The starting design was a 66-residue minibinder with four helices. Its target was a Flavobacteriales protein containing a phage integrase SAM-like domain and an Arm DNA-binding domain, and the sequence used may cover only part of that protein.

Target sequence: MNNNKLNILFVLDKVNTNSKGIAPLRCRVTYLQERKVFSIGLFINPNNWDSKKQLAKPPNEENNFINTQLSLIKNNINQAFLFLQVKEEKFDVNDIYTQYKGETLAREYGVLEYYEIYLEKLKKLIDVEIKKQTWDKFSYIRDDVKEFIKFYYKKSDIKLKDLDFNFITEFEYYSKTELKHQQVTINKSLQRFKKVVKQAVIQKYLESNPFEEHNPVKYY

Starting binder: SLAEFERRVLEFVSRNYRNPNPLLFKQFFRFYEDLSPRDAFRKLVEYRREVFGDPEFGRDFGRFLQ

Folding the sequences together gives this model.
Amino acid sequence: MNNNKLNILFVLDKVNTNSKGIAPLRCRVTYLQERKVFSIGLFINPNNWDSKKQLAKPPNEENNFINTQLSLIKNNINQAFLFLQVKEEKFDVNDIYTQYKGETLAREYGVLEYYEIYLEKLKKLIDVEIKKQTWDKFSYIRDDVKEFIKFYYKKSDIKLKDLDFNFITEFEYYSKTELKHQQVTINKSLQRFKKVVKQAVIQKYLESNPFEEHNPVKYY
Amino acid sequence: SLAEFERRVLEFVSRNYRNPNPLLFKQFFRFYEDLSPRDAFRKLVEYRREVFGDPEFGRDFGRFLQ
Repeated sequence: MNNNKLNILFVLDKVNTNSKGIAPLRCRVTYLQERKVFSIGLFINPNNWDSKKQLAKPPNEENNFINTQLSLIKNNINQAFLFLQVKEEKFDVNDIYTQYKGETLAREYGVLEYYEIYLEKLKKLIDVEIKKQTWDKFSYIRDDVKEFIKFYYKKSDIKLKDLDFNFITEFEYYSKTELKHQQVTINKSLQRFKKVVKQAVIQKYLESNPFEEHNPVKYY
Repeated sequence: SLAEFERRVLEFVSRNYRNPNPLLFKQFFRFYEDLSPRDAFRKLVEYRREVFGDPEFGRDFGRFLQ
């Protein structure tokens, strides 16, 4: 088995220098004699770039920020490389890049924000897989959740990651005491809301289902 | 204006991302300071897609503005 080395180099993109003489920095990853060059979202005055040391100079707030970002990028590429090495599959430089890009900046979606995404997708299924009435039921529950969040949390929305078991028990209590709903109606509303949250987990908008242990209240 | 566009972008990312990193956006807007807001938006969408693997940015920011 050949001893293959990963090489990471940051290079100035002088061709794309702007009117103030600032140039983008790019990253070049070399593996198995193949290269992948890509943008890293950093920009620097060429006079402040030390290509031999691979860092921004002199020390100052902006250059220290740039150097921190370069170190993080290098670490993330190395982590992607190590992950692929433990697999029993051959890989090339494009696989390293793809794995590195699989590291996503965590976008934190709101509960109501995601619910709108869910409703928009569900709306396209009207008269294909569902009736309009089914979509209306999910929409009414979205309105109830919106008013509950305003009532209980005093906010226009909360983050999906902040959902917990208390949310669903307090929403159930709110539905009973403020909305005056019957338990049959409440159970259906909770079932539909849980379906939306479960889909958020499936689609990776949320890491885990906070309502896994929740059971509907039985009525006699 | 571009300055107003930048302000709205920074507002959006500070509310909606775990690690918003506003200094990174300041570098972007300094680099593209001569662009119209429309052209800067197109570059920003490309930037988010290419640098952070964030293909939903354009949709999500558009919703934020509405």

All structures and binding effects described here were computed, and none was measured.

Binder helix 2 lay against the target's Phe43 and Phe65, with binder Phe31 nestled among the target's Asn18, Ile22, Ala23, Pro24 and Phe43. Helix 3 covered the target from Ser39 to Gly41 and reached its Lys101. The end of helix 1 and the following loop ran along the target loop from Leu105 to Glu108, pairing backbone with backbone. Helix 4 added salt bridges to the target's Arg107 and Glu120. Each variant was made from, and compared with, the best design so far, called the baseline.

## Variant 1

Y17D, D34E and E50I were made together. Binder Tyr17 had rested on the target's Leu105 and Arg107, while Asp34 hydrogen-bonded to target Ser19 and the Glu50 backbone to target Lys101.

The variant ranked far worse. It could not be placed reliably on the target, so no contacts were available to explain why. Trading an aromatic ring for a small carboxylate may have weakened the hold on the target loop.

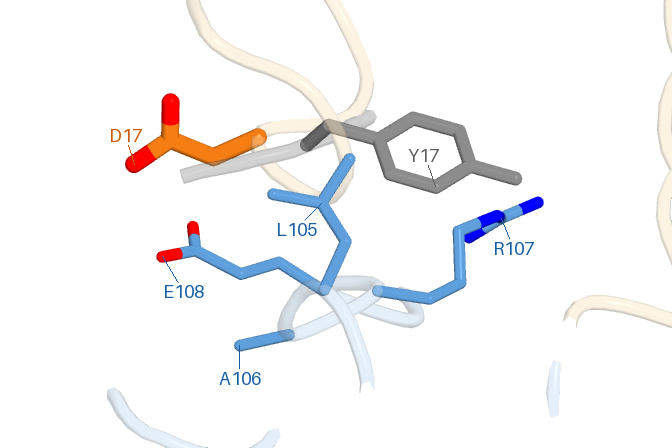
Y17D laid onto the earlier pose, with the old side chain gray, the new one orange, and target Leu105 to Glu108 blue. The close-ups each come from a single predicted structure, whose polar contacts are dashed; only those that persist from model to model count as bonds in the text.

## Variant 2

Y17I was paired with D60I. The tyrosine had lain against target Leu105 and Arg107, and binder Asp60 had formed a salt bridge with target Arg107 and a hydrogen bond with target Tyr109.

Binding was predicted to be weaker. Binder Ile17 only grazed target Glu113, and Ile60 found no lasting partner. Isoleucine offers neither a flat ring nor a negative charge, so either substitution could have loosened the grip around target Arg107.

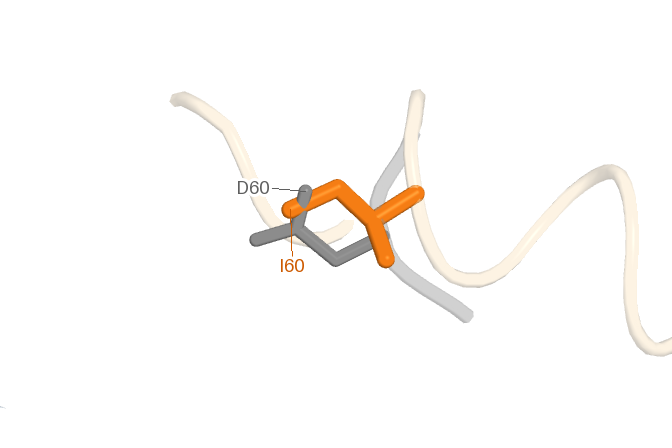
D60I, with the old binder laid onto the new pose and no target residue near enough to draw.

## Variant 3

This variant combined N16Y and L24V. Binder Asn16 had touched the target's Arg107 and hydrogen-bonded to its Lys159 and Glu108 backbone. Binder Leu24 had leaned on target Leu42 and Phe65.

It ranked worse than the baseline. Binder Tyr16 held no consistent contact, and Val24 only brushed target Gly41, Phe65 and Gln69. The ring may have been too bulky for the backbone pairing, and valine too short for the hydrophobic patch.

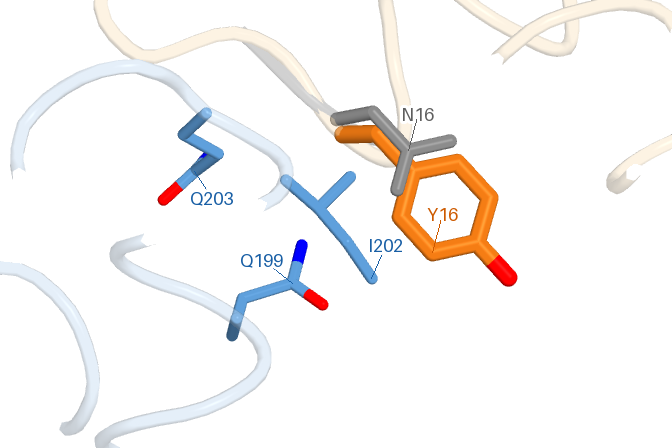
N16Y near target Gln199, Ile202 and Gln203, with the old binder laid onto the new pose.

## Variant 4

The substitutions were N19F, L24N and R48E. In the binder, Asn19 had skimmed target Leu105, Leu24 had met target Leu42 and Phe65, and Arg48 had no regular partner.

The variant was predicted to bind far more weakly, and no dependable pose emerged. A polar amide at position 24 would plausibly suit that greasy surface poorly, though its effect was not isolated.

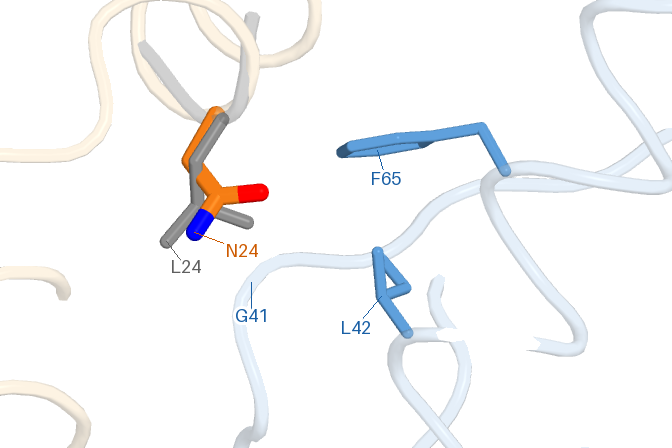
L24N with target Gly41, Leu42 and Phe65.

## Variant 5

F12L, Y17I and R18M all altered residues near the target loop. Binder Phe12 had grazed target Arg107, on which Tyr17 also rested. Binder Arg18 had paired its backbone with target Ala106 and formed a salt bridge with target Glu108.

The result ranked far worse, with no trustworthy placement. Removing both rings and a positive charge from one region may have left too little to position the loop.

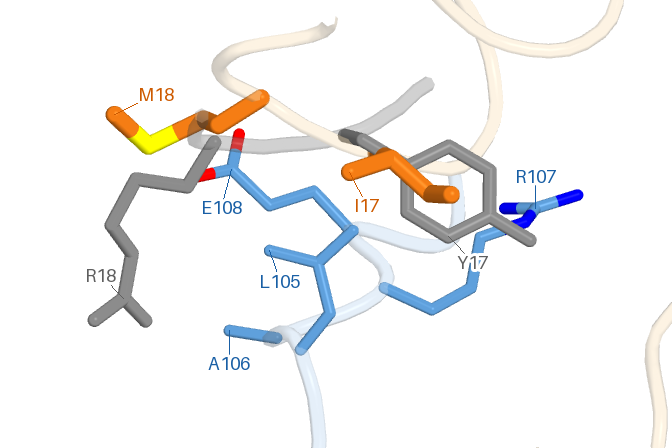
R18M and Y17I laid onto the earlier pose, beside target Leu105 to Glu108.

## Variant 6

R18W came with Q27T. Binder Arg18 had engaged target Ala106 and Glu108, while binder Gln27 had touched the target's Ile66 and hydrogen-bonded to its Glu62 and Phe43 backbone.

Predicted binding was much weaker, and the pose was too uncertain to read. Both substitutions removed long, flexible polar side chains, whose reach may have mattered.

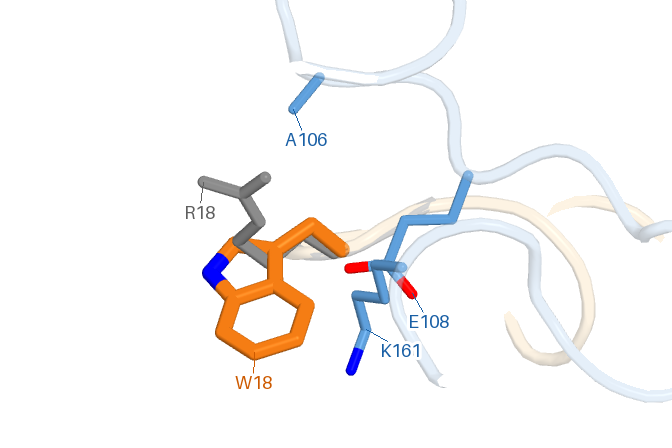
R18W laid onto the earlier pose, with target Ala106, Glu108 and Lys161.

## Variant 7

F5L, L23Q and F25Y were introduced together. Of the old binder residues, only Leu23 had consistently touched the target, at Phe65.

This variant ranked better and became the baseline, carrying all three substitutions forward. Binder Gln23 still lay on target Phe65. Binder Phe28 and Tyr47 now met target Phe43, and Tyr47 hydrogen-bonded to the target's Gly41 backbone. Meanwhile, binder Gln27 lost its hydrogen bonds and Leu24 left target Leu42. Helices 2 and 3 may have settled more favorably, but no single substitution could be credited.

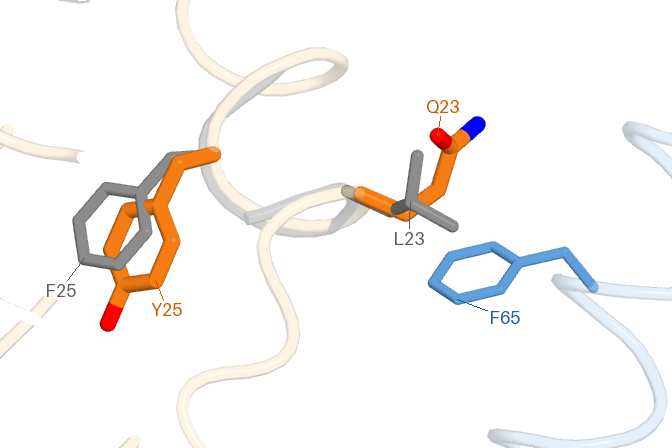
L23Q and F25Y with target Phe65.

## Variant 8

Next came E50F, F52V and R63T. Binder Glu50 had hydrogen-bonded to target Ser39 and, through its backbone, to target Lys101. Binder Phe52 had brushed target Lys101, Thr104 and Leu105, and Arg63 had rested on target Ile117.

The combination ranked far worse. Binder Phe50 kept only the backbone bond, Val52 stayed marginal, and Thr63 lost touch. Binder Tyr47 also gave up its newly gained contacts. Phenylalanine's inability to hydrogen-bond with target Ser39 probably contributed.

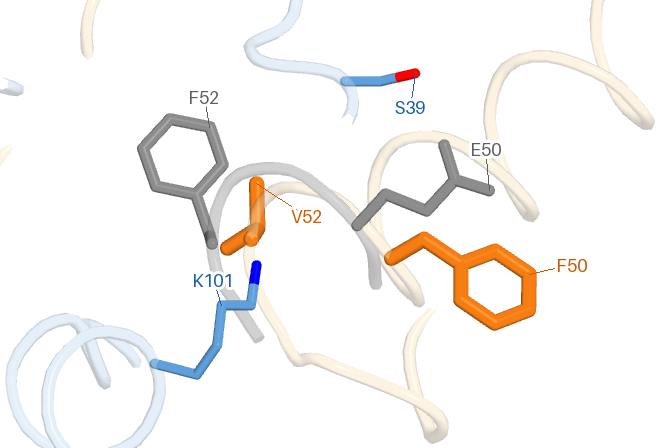
E50F and F52V with target Ser39 and Lys101.

## Variant 9

R48F and E56F replaced two charged binder residues at the rim. Arg48 had made only glancing contact with target Leu105, as had Glu56 with target Tyr109.

The variant was predicted to bind more tightly, and both substitutions entered the baseline. Yet binder Phe48 had no stable partner, and Phe56 only skimmed target Tyr109. Binder Arg18 gained a hydrogen bond to the target's Leu105 backbone, while other contacts lapsed, including that of Tyr47 with target Phe43. The contacts did not clearly explain the gain.

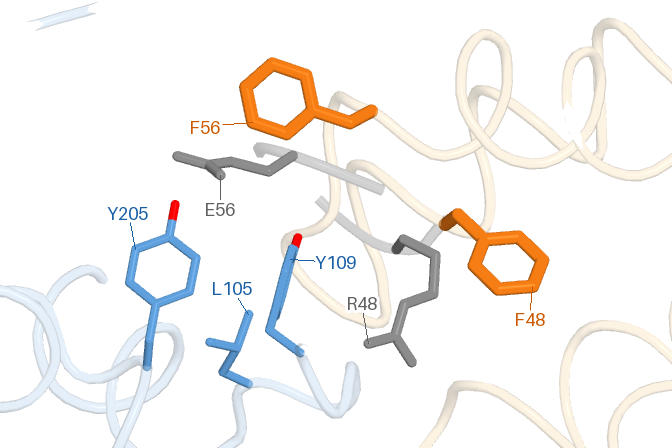
E56F and R48F with target Leu105, Tyr109 and Tyr205.

## Variant 10

This variant carried Q23I, Q27W and E50V. Both binder glutamines had lain on target Phe65, and Glu50 had bonded to target Ser39 and Lys101.

It ranked far worse. Binder Ile23 stayed on target Phe65, and Trp27 spread across target Glu62, Phe65 and Ile66. Binder Val50 touched target Ser39 without hydrogen-bonding to it. The added hydrophobic surface apparently did not repay that loss, or the tryptophan itself fitted poorly.

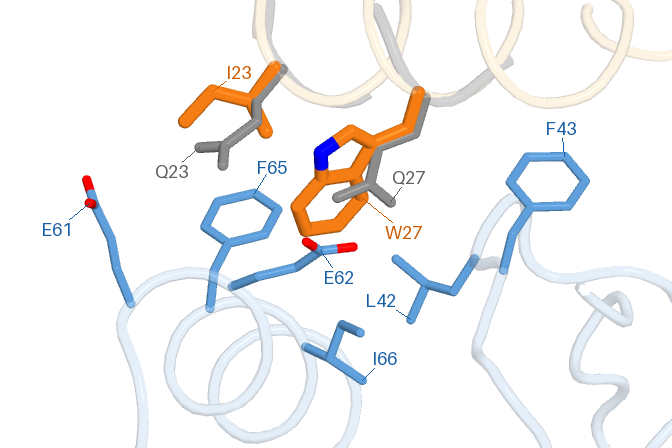
Q27W and Q23I with target Leu42, Phe43, Glu61, Glu62, Phe65 and Ile66.

## Variant 11

N16T, N21S and F31H were tried together. Binder Asn16 had paired backbones with target Glu108, Asn21 had touched target Phe65, and Phe31 had sat among target Asn18, Ile22, Ala23, Pro24 and Phe43.

Much weaker binding was predicted. Binder Thr16 preserved the backbone pairing, but Ser21 scarcely reached target Phe65, and His31 lost target Ile22 and Ala23. The smaller, more polar ring probably filled that pocket less well, although the other substitutions may have shared the cost.

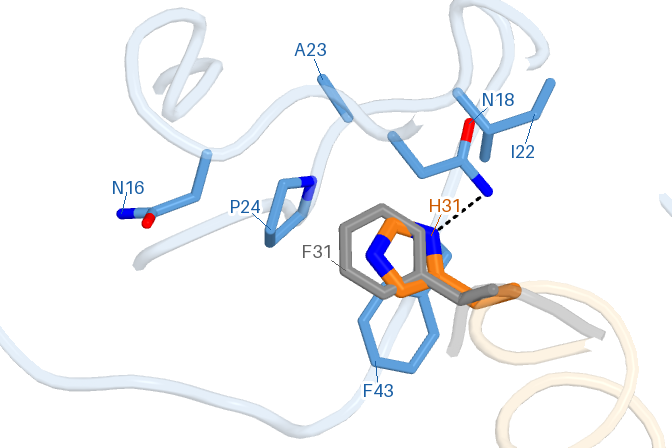
F31H among target Asn16, Asn18, Ile22, Ala23, Pro24 and Phe43.

## Variant 12

V9A and F48M changed binder helices 1 and 3. Neither Val9 nor Phe48 had been in sustained contact with the target.

The pair ranked better and was carried into the baseline. The new residues also stayed off the target, but binder Tyr47 regained target Phe43. The benefit was presumably indirect, perhaps arising from how the binder's helices fitted together.

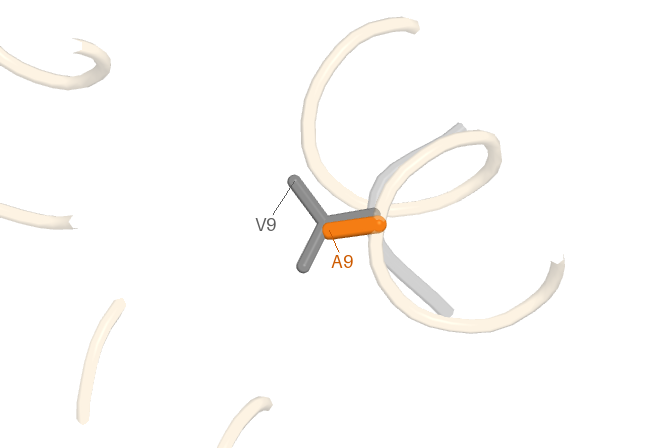
V9A, with no target residue close enough to show.

## Variant 13

The substitutions were Q27N, F28L and E50T. Binder Gln27 had rested on target Phe65 and Phe28 on target Phe43, while Glu50 bonded to target Ser39 and Lys101.

This design was predicted to bind more weakly. Binder Leu28 kept target Phe43, but Asn27 made only faint contacts and Thr50 lost the bond to target Ser39. Binder Tyr47 lost target Phe43 and its bond to target Gly41. The smaller side chains probably lacked reach, even though threonine can form hydrogen bonds.

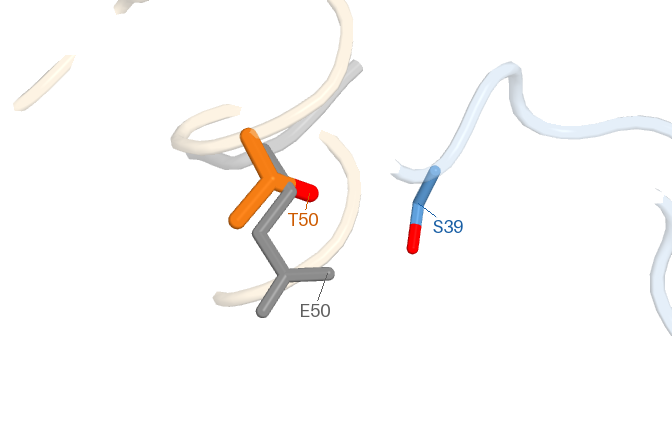
E50T beside target Ser39.

## Variant 14

R18K, Q23M and R30K came together. Binder Arg18 and Arg30 had formed salt bridges with target Glu108 and Glu62, respectively, and Gln23 had touched target Phe65.

The ranking was essentially unchanged, so the baseline stayed. Both salt bridges disappeared, but binder Lys18 kept the backbone pairing with target Ala106 and still lay against target Glu108. Binder Met23 held target Phe65. Neither bridge appeared essential when the positive charge remained.

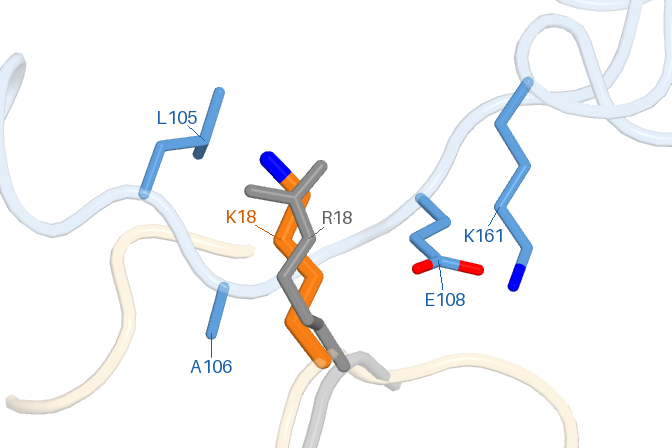
R18K with target Leu105, Ala106, Glu108 and Lys161.

## Variant 15

Q23N was combined with R63L. Binder Gln23 had leaned on target Phe65, and Arg63 had formed a salt bridge with target Glu120.

This variant ranked about level with the baseline and was not kept. Binder Asn23 retained target Phe65, Leu63 had no lasting contact, and Arg18 gained hydrogen bonds to the backbone of target Lys204 and Tyr205. The lost bridge was either worth little or offset by those bonds.

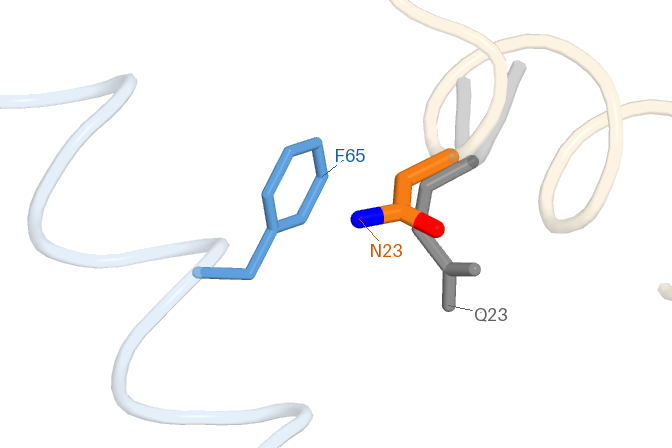
Q23N beside target Phe65.

## Variant 16

R18V and D54E altered two binder loops. Arg18 had held target Ala106 and Glu108, while Asp54 had a salt bridge to target Arg107 and a hydrogen bond to target Tyr109.

Predicted binding weakened sharply. Binder Glu54 reproduced the aspartate's contacts, and Val18 kept all but the salt bridge. Elsewhere, binder Tyr17 left target Ala106, and Tyr47 lost target Phe43 and its bond to target Gly41. An uncharged, branched residue at 18 or a longer acid at 54 may have shifted the binder.

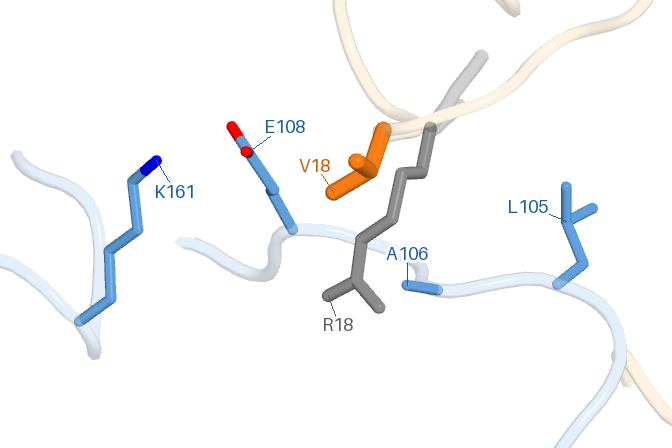
R18V with target Leu105, Ala106, Glu108 and Lys161.

## Variant 17

F52Y was paired with R59L. Binder Phe52 had rested on target Ala106, and Arg59 had lightly touched target Ile117 and Glu120.

The variant ranked far worse. Binder Tyr52 only grazed target Thr104 and Leu105, Leu59 had no regular partner, and binder Tyr47 and Val51 lost contacts around target Gly41. The added hydroxyl may have displaced helix 3, though losing a positive charge near target Glu120 could also have mattered.

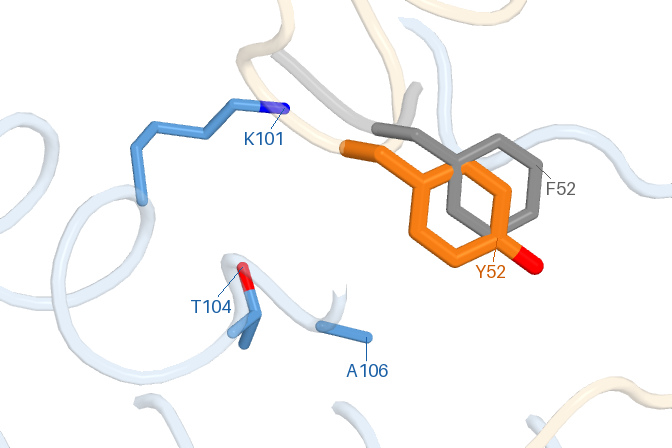
F52Y with target Lys101, Thr104 and Ala106.

## Variant 18

R18G came with Q23L, which restored the starting leucine. Binder Arg18 had engaged target Ala106 and Glu108, and Gln23 had lain on target Phe65.

Weaker binding was predicted. Binder Leu23 kept target Phe65, while Gly18 retained only the backbone pairing with target Ala106. Glycine probably cost both side-chain contact and loop rigidity, although the reversion may have contributed.

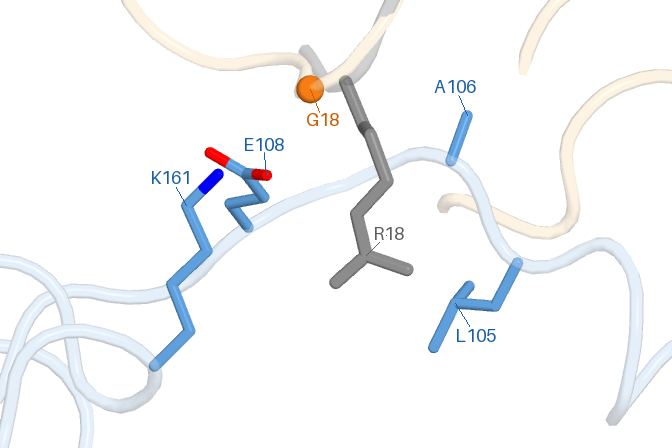
R18G with target Leu105, Ala106, Glu108 and Lys161.

## The resulting design

Variant 12 was the best overall. It ranked far better than the start, and its interface was predicted with confidence. Its net substitutions were F5L, V9A, L23Q, F25Y, R48M and E56F.

Final binder: SLAELERRALEFVSRNYRNPNPQLYKQFFRFYEDLSPRDAFRKLVEYMREVFGDPFFGRDFGRFLQ

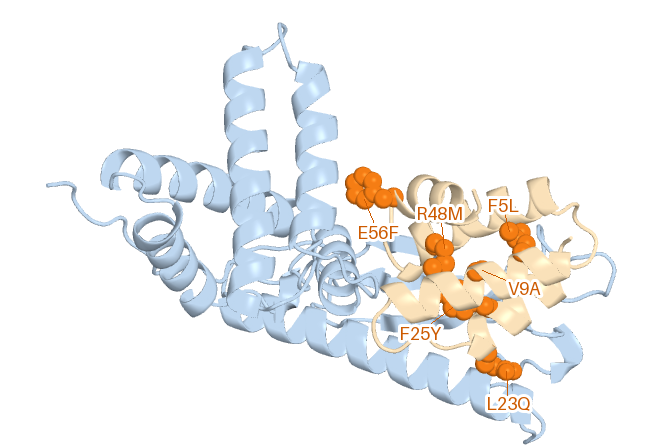
The final complex, with the target pale blue, the binder pale orange, and side chains that differ from the start as orange spheres.

## What this target wants

The predictions favored aromatic and hydrophobic side chains on binder helix 2: Phe31 in the pocket formed by target Ile22, Ala23, Pro24 and Phe43, Phe28 on target Phe43, and Leu24 on target Phe65. Binder position 23 was permissive, with glutamine, methionine and asparagine appearing in similarly ranked designs.

On helix 3, they favored Tyr47 bonded to the target's Gly41 backbone, Val51 over target Ser39 to Gly41, and Phe52 on target Ala106. Binder position 50 seemed to need a long hydrogen-bond acceptor for target Ser39, since every variant replacing Glu50 ranked lower.

Along the target loop, the favored arrangement paired the backbones of binder residues 16 and 18 with target Glu108 and Ala106, with tyrosine at 17 and a long, positive side chain at 18. In the final model, binder Asp54 and Asp60 met target Arg107, and Phe56 lay on target Ile117 and Tyr205. The salt bridges from binder Arg30 and Arg63 looked dispensable.

The predictions disfavored variants that removed the ring at binder position 17 or the charge at 18, shrank 24 or 31, or enlarged 16 or 52. Gains came mostly with substitutions at the rim or away from the target, which left the central side chains in place. Because every variant changed several residues, each of these single-position preferences remains an inference.